# Mutating a nanobody against Francisella HypA

The target was HypA from Francisella, a maturation factor that helps deliver nickel to hydrogenases. The binder was a 112-residue nanobody.

Target sequence: MHEFSLCQSVISIAKKAAENNSKKVSKIVVKIGNLAGVDIESFEFWFPVAAKDSVLEQAKLEIIHEQAIAKCKACEHEFELTRLYEQCPNCGSFEKDILKGKDMLVESIVFN

Starting nanobody: EVQLVESGGGLVQAGGSLRLSCVASGISISNDALAWYRQPPGNERDWVATILGIIKFRADSVKGRFTVSRDNAKNTLYLQMNSLEPEDTATYYCWDEDNDIWGQGTLVTVSS

This is the structural model for those sequences.
């Protein structure tokens, strides 16, 4: 289960950030790019299971969706990317740099 | 034989930008938990940012200004530092958490 493993990793990172804080986490905000390879529904389902018996057990999970943006290497046009192998809408090139939307960012952790 | 080498530090004016690099040799860092730490003069080493797979996390003090990234083909960890402030002055270290290996550090000095 890919998303369960991702939940475990997020919780591990958040637990380390909480080590010097005796309070439980009330909310965690995660920004997920549409090209990150994450099934959001599955991630939301597994998060409370992975958080059980941790400082994040009672935490509310807030997800911010991030639209991927690419920059064409041929013409430098910036465009929204929904699939990795899309062509530049301006010049038709497949060569691009992905500027954002491939990652999962722990945006904030809120303590009680 | 196995080492992390930071580079890209230097003297920069407040409001400026720097990009730090951490090149690994003797190991692959592509699947490791990697972090940047910094040690201001006369102070303890502070966590700056972590990357694990697709997951990124940053300290509140650098939120919106610093970005961690990784280039697996170059076996290199990066820290993009924007809007630098004098309090960002520190020696910056990269750390491979899985192998418990630190780089030698690169000095960043931010002047008014």

The site on HypA comprised a helical face running from L6 to A17, a strand from M104 to I109, and loop residues A36, V38, K102 and D103. Numbering is sequential along each chain, with no antibody scheme applied.

Nobody measured binding here: the structures and outcomes all came from computation. Each variant mutated the template, meaning the best nanobody so far, and was compared with it.

## 1. K56F

The binder's K56, in CDR2, formed a salt bridge with target D103, while its backbone hydrogen-bonded to target M104 and V106. The predicted binding outlook for K56F was negative. Phenylalanine kept the backbone bonds and touched D103 and L105, but the added nonpolar contact apparently did not repay the lost charge pair.

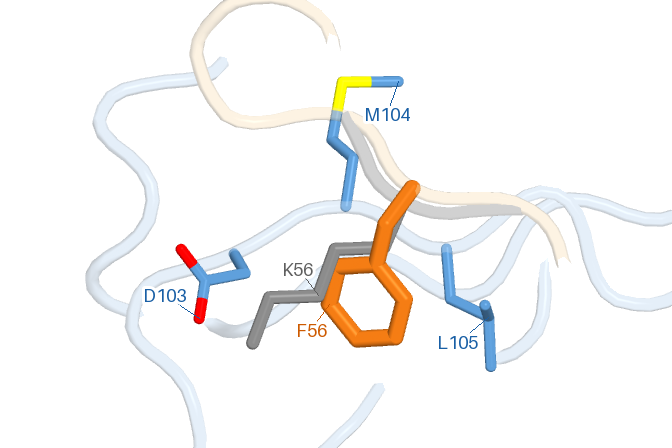
K56F beside target D103, M104 and L105, with the old side chain in gray, the new one in orange and target residues in blue. Throughout, dashed lines are the polar contacts of just the one model drawn; the text counts only contacts that most of the models share.

## 2. I54L/I55L

In CDR2, I54 lay against target L6, A36 and M104, with a backbone hydrogen bond to M104. I55 nestled among target L6, S9, V10, I13 and M104. With I54L/I55L, the binder's predicted hold loosened greatly. No reliable placement emerged. Leucine is just as large as isoleucine but branches farther from the backbone, so shape may have mattered at one or both positions.

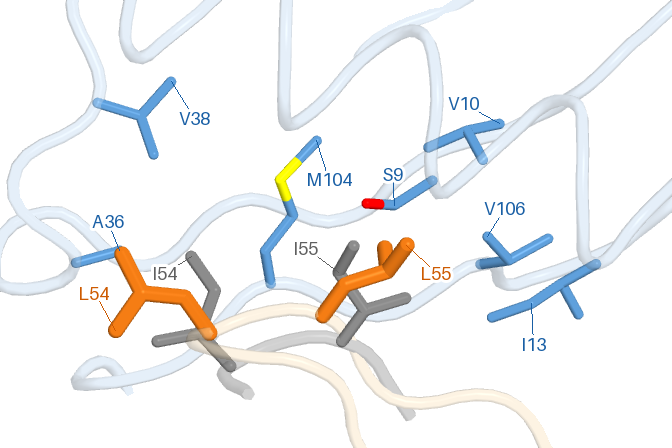
I54L/I55L with target S9, V10, I13, A36 and M104.

## 3. K56R/E97Y

Both original residues made salt bridges: K56 with target D103, and E97, in CDR3, with target K16. Against the template, K56R/E97Y was predicted to be much weaker. Arginine kept its bridge but fitted less closely against D103, tyrosine rested against K16 without a charge to offer, and I54 lost target A36. Either mutation could have been responsible.

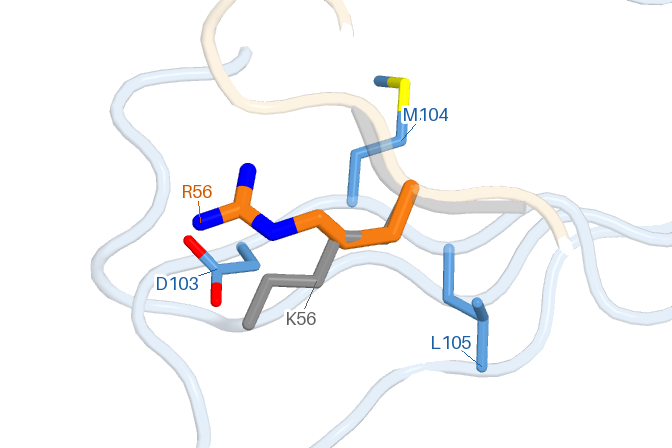
K56R near target D103, M104 and L105.

## 4. L52P/F57E

The binder's L52 touched S9 and I13 on the target helix, and F57 covered target I13, A17, V106 and I109. The computed outlook for L52P/F57E was strongly negative. The binder had no dependable position on the target. Proline may have distorted CDR2, and glutamate would have brought a charge to a hydrophobic patch.

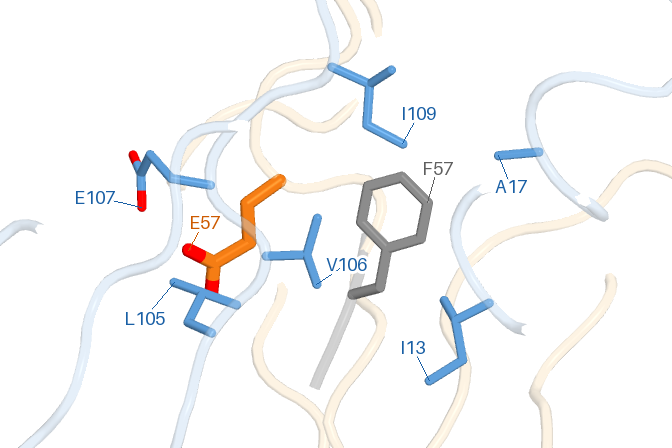
F57E, with the variant laid onto the template's pose, near target I13, A17, V106 and I109.

## 5. L52S/I54F

This variant changed L52, beside target S9 and I13, and I54, beside target L6, A36 and M104. With L52S/I54F, the modelled grip became far looser. The complex was too uncertain to read contacts from. Serine offered less nonpolar surface and phenylalanine demanded more room, but their effects could not be separated.

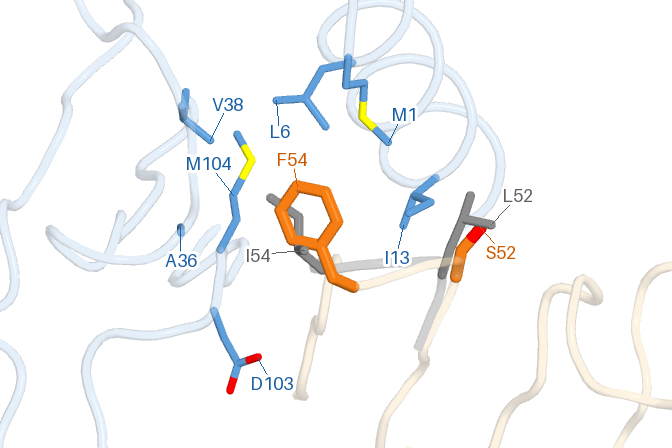
L52S/I54F with target L6, I13, A36 and M104.

## 6. A33T/L52H

A33, in CDR1, had no lasting contact with the target, while L52 leaned on target S9 and I13. A33T/L52H was predicted to bind more strongly and became the template. T33 also lacked steady contact, H52 only grazed S9 and I13, and E97 settled closer against target K16. These contacts did little to explain the gain.

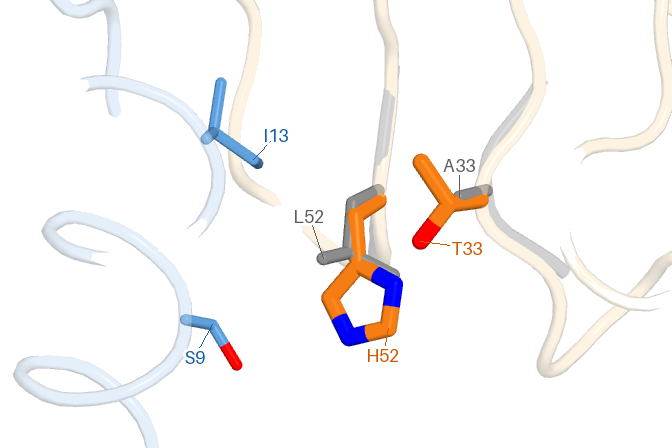
A33T/L52H with target S9 and I13.

## 7. H52E/K56M/E97Y

H52 skimmed the target helix, while K56 and E97 paired with target D103 and K16, respectively. The predicted outlook for H52E/K56M/E97Y was very poor. New contacts did form: E52 bonded to target S12 and K16, Y97 to target E19, and M56 touched target L105. However, the D103 salt bridge disappeared, and I54 lost target A36 and M104, backbone bond included. Gains along the helix seemingly could not offset losses around the strand.

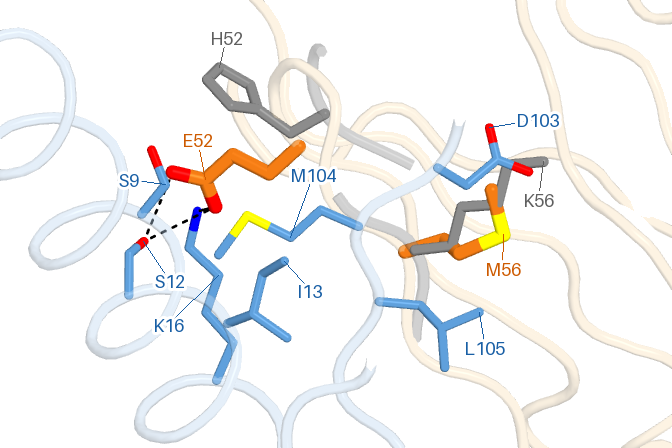
H52E/K56M with target S12, I13, K16, D103 and L105.

## 8. F57V

The ring of F57 spanned target I13 and A17 on the helix and V106 and I109 on the strand. With F57V, the predicted hold loosened. Valine retained I13 and V106 but lost A17 and I109, probably because it was too short to cover the whole patch.

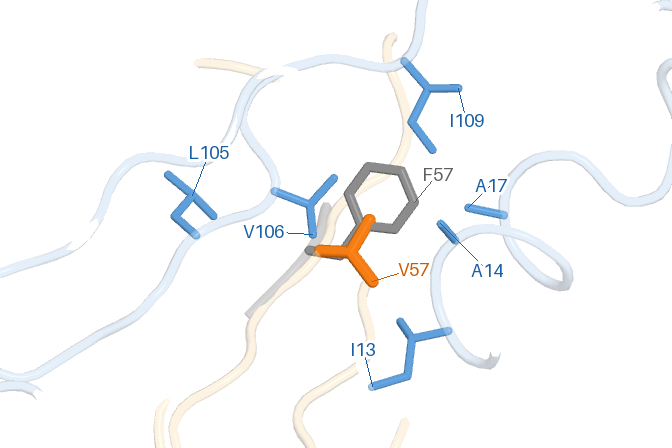
F57V among target I13, A17, V106 and I109.

## 9. R58Y

R58, in CDR2, only brushed target L105. R58Y came out stronger than the template in the prediction and was carried forward. Tyrosine rested against L105, and a flat ring plausibly suited that leucine better than a flexible, charged side chain. The gain came even though E97 lost its salt bridge with target K16.

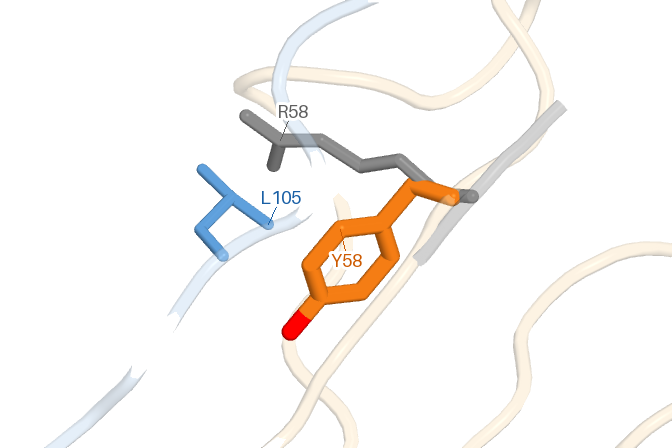
R58Y beside target L105.

## 10. I55V/F57I

I55 and F57 both bridged the target's helix and strand, reaching L6 at one end and A17 and I109 at the other. The expected effect of I55V/F57I on binding was sharply negative. V55 lost L6, I57 lost A17 and I109, and I54 slipped off target A36. Both replacements were smaller, which likely left the hydrophobic surface underfilled.

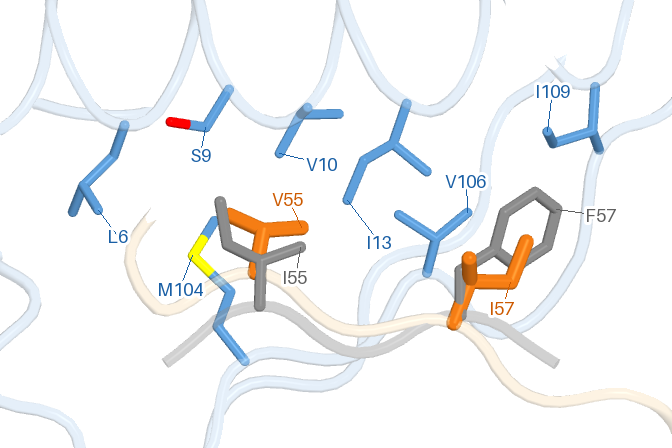
I55V/F57I with target L6, V10, I13, M104, V106 and I109.

## 11. N31G/F57M/N99Y

N31 in CDR1 and N99 in CDR3 made no persistent target contacts, while F57 covered target I13, A17, V106 and I109. With N31G/F57M/N99Y, the predicted hold tightened, and this became the template. Methionine reached the same residues as the ring, and framework W47 gained target A17, while E97 drew away from target K16. A flexible side chain may have fitted better, but G31 and Y99, though still without steady contacts, could have contributed indirectly.

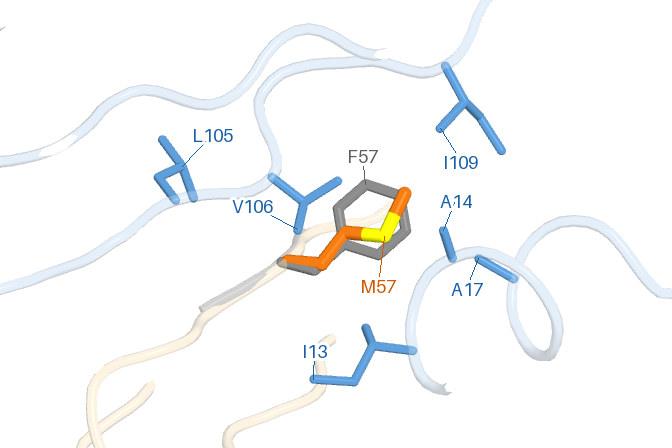
F57M among target I13, A17, V106 and I109.

## 12. K56W

In the new template, K56 still formed its salt bridge with target D103. Relative to that template, K56W was computed to be weaker. Tryptophan hydrogen-bonded to D103 and kept the backbone bonds, but I54 lost target A36. A neutral hydrogen bond seemed an incomplete substitute for lysine's charge pair.

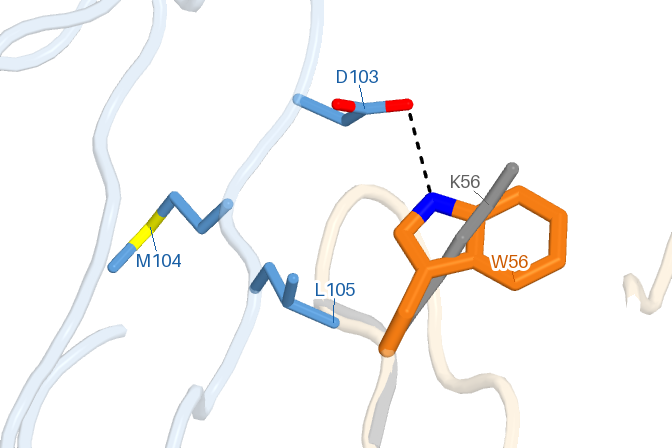
K56W near target D103, M104 and L105.

## 13. I54F/I55F

The binder's two isoleucines shared target L6 and M104, with I54 also reaching A36. The predicted outlook for I54F/I55F was strongly negative. F55 pushed inward to target V30, I32 and F43, but F54 kept only side-chain contact with M104, and K56 lost its salt bridge with target D103. The rings probably forced CDR2 out of its seat.

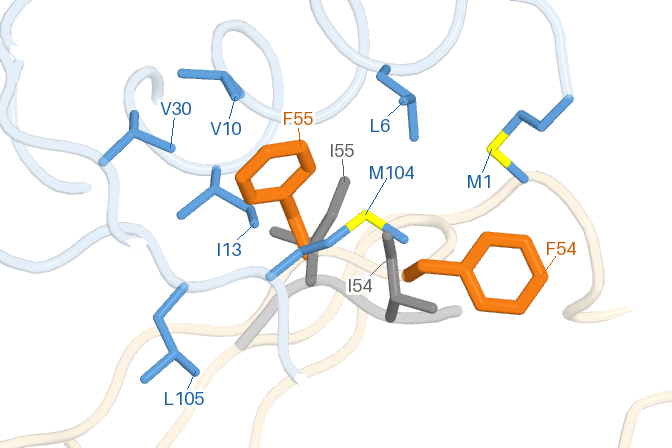
I54F/I55F with target L6, V10, I13, V30 and M104.

## 14. I55A

I55 filled the space between target L6, S9, V10, I13 and M104. With I55A, the modelled hold loosened dramatically. Alanine touched only S9, and I54 lost its backbone bond to M104. This single mutation suggested that I55 both buried hydrophobic surface and kept the neighboring backbone in place.

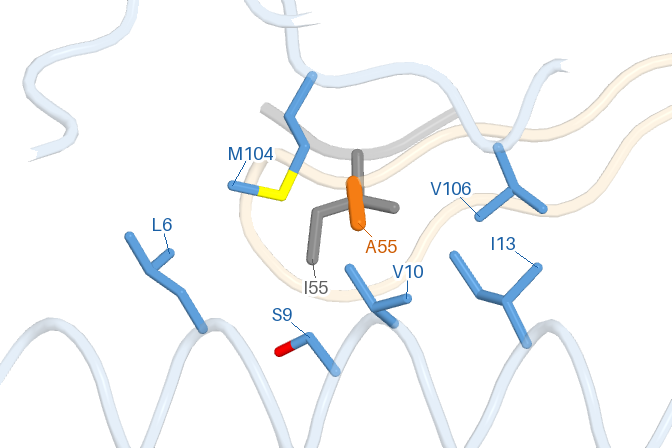
I55A among target L6, S9, V10, I13 and M104.

## 15. I54S

I54 sat against target L6, A36 and M104 and hydrogen-bonded to the M104 backbone. Compared with the template, I54S was predicted to be far weaker. Serine made only glancing contact with L6 and M104, and the backbone bond was gone. A small polar side chain was likely a poor match for this greasy corner.

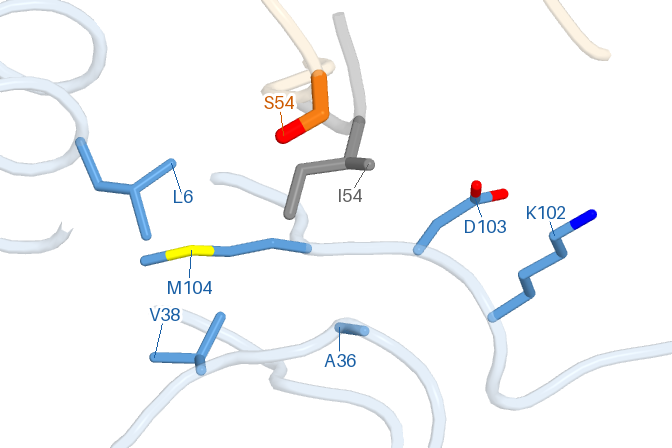
I54S near target L6, A36, V38 and M104.

## 16. M57R

M57 stretched across target I13, A17, V106 and I109. The computed binding outlook for M57R was heavily unfavorable. Arginine still touched I13, V106 and I109, but both it and the binder's W47 lost A17. It had ample length, so the likely problem was a bulky charged tip on a nonpolar patch.

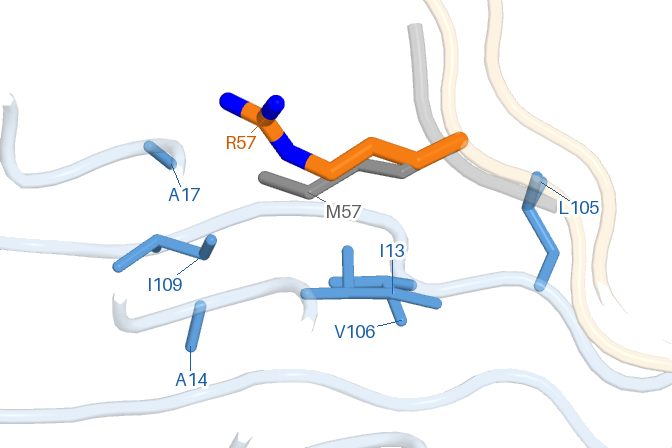
M57R among target I13, A17, V106 and I109.

## 17. I54P/I55M

I54 touched target L6, A36 and M104, and I55 extended to L6 and V10 on the helix. With I54P/I55M, the predicted grip slackened greatly. Proline kept L6, A36 and the backbone bond but lost side-chain contact with M104. Methionine traded L6 and V10 for target V106. Both stayed nonpolar, again pointing to shape.

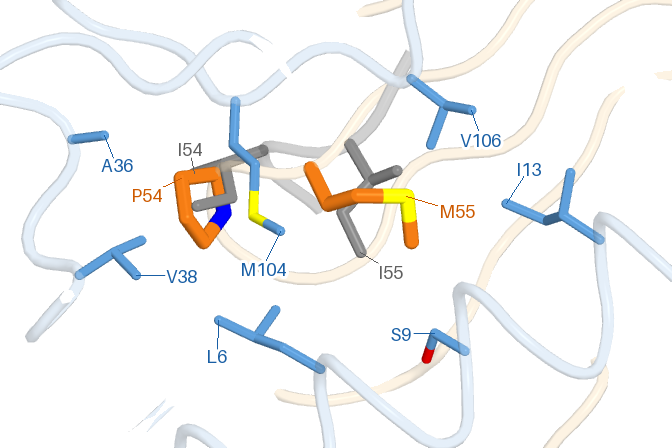
I54P/I55M with target L6, S9, I13, A36, M104 and V106.

## 18. I54V/I55L

Both I54 and I55 contacted target L6, at the start of the helix. Set against the template, I54V/I55L was expected to bind much more weakly. Valine kept only the backbone bond to target M104, and leucine lost L6. Even these conservative changes apparently left that end of the site poorly filled.

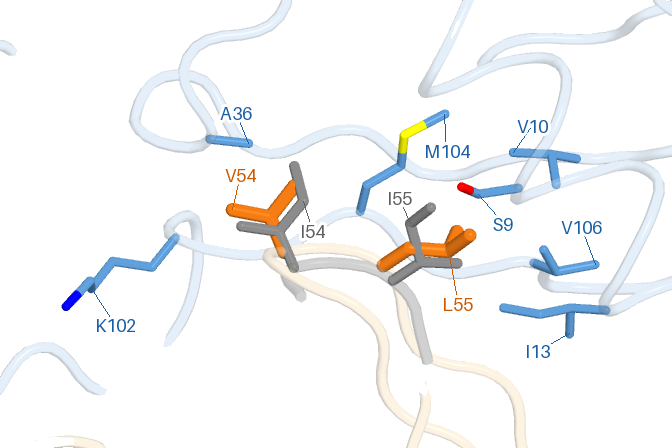
I54V/I55L with target S9, V10, I13, A36 and M104.

## 19. Y58F

The binder's Y58 rested against target L105. The predicted outlook for Y58F was neutral, and the template kept its tyrosine. Phenylalanine made the same contact, suggesting that the ring did the work and the hydroxyl added little.

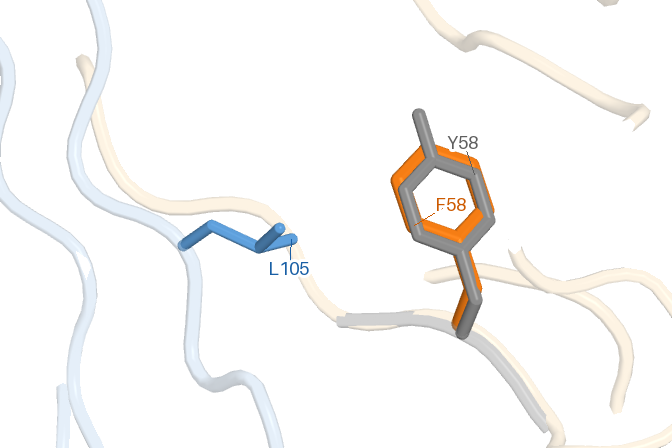
Y58F beside target L105.

## What the predictions favor

The best design was variant 11, carrying N31G/A33T/L52H/F57M/R58Y/N99Y. It was predicted to bind far better than the starting nanobody, with a confidently modelled interface.

Final nanobody: EVQLVESGGGLVQAGGSLRLSCVASGISISGDTLAWYRQPPGNERDWVATIHGIIKMYADSVKGRFTVSRDNAKNTLYLQMNSLEPEDTATYYCWDEDYDIWGQGTLVTVSS

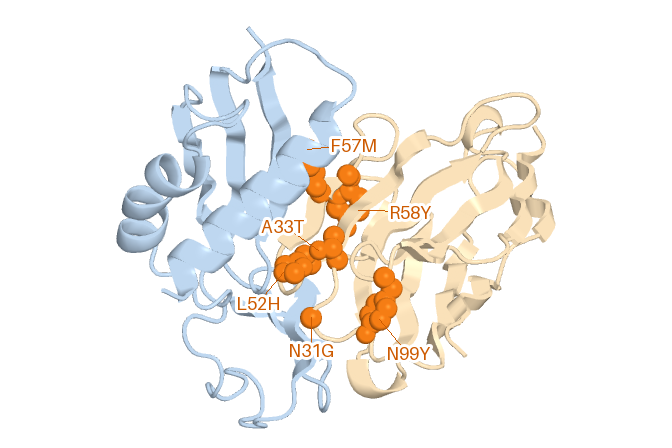
The final complex, with the target in pale blue, the binder in pale orange and side chains that differ from the start as orange spheres.

The predictions favor a CDR2 that hydrogen-bonds along the target strand at M104 and V106 while filling the hydrophobic space between strand and helix. Isoleucine suited binder positions 54 and 55, against target L6, V10, I13, A36 and M104. Every variant that altered either fared far worse, though most carried several mutations.

At binder position 56, the models favor lysine facing target D103. Position 57 calls for a nonpolar side chain long enough to reach target A17 and I109, such as methionine or phenylalanine, and position 58 for an aromatic ring against target L105. Around this core, the final binder's H52 hydrogen-bonded to target S9 and its K63 to the backbone of target E107, while W47, T50 and W95 touched the helix. The E97 salt bridge to target K16 appeared dispensable.

The predictions argue against shrinking or reshaping the isoleucine pair, placing a short or charged residue at binder position 57, and giving up the bonds to the target's strand and D103 for extra contacts elsewhere.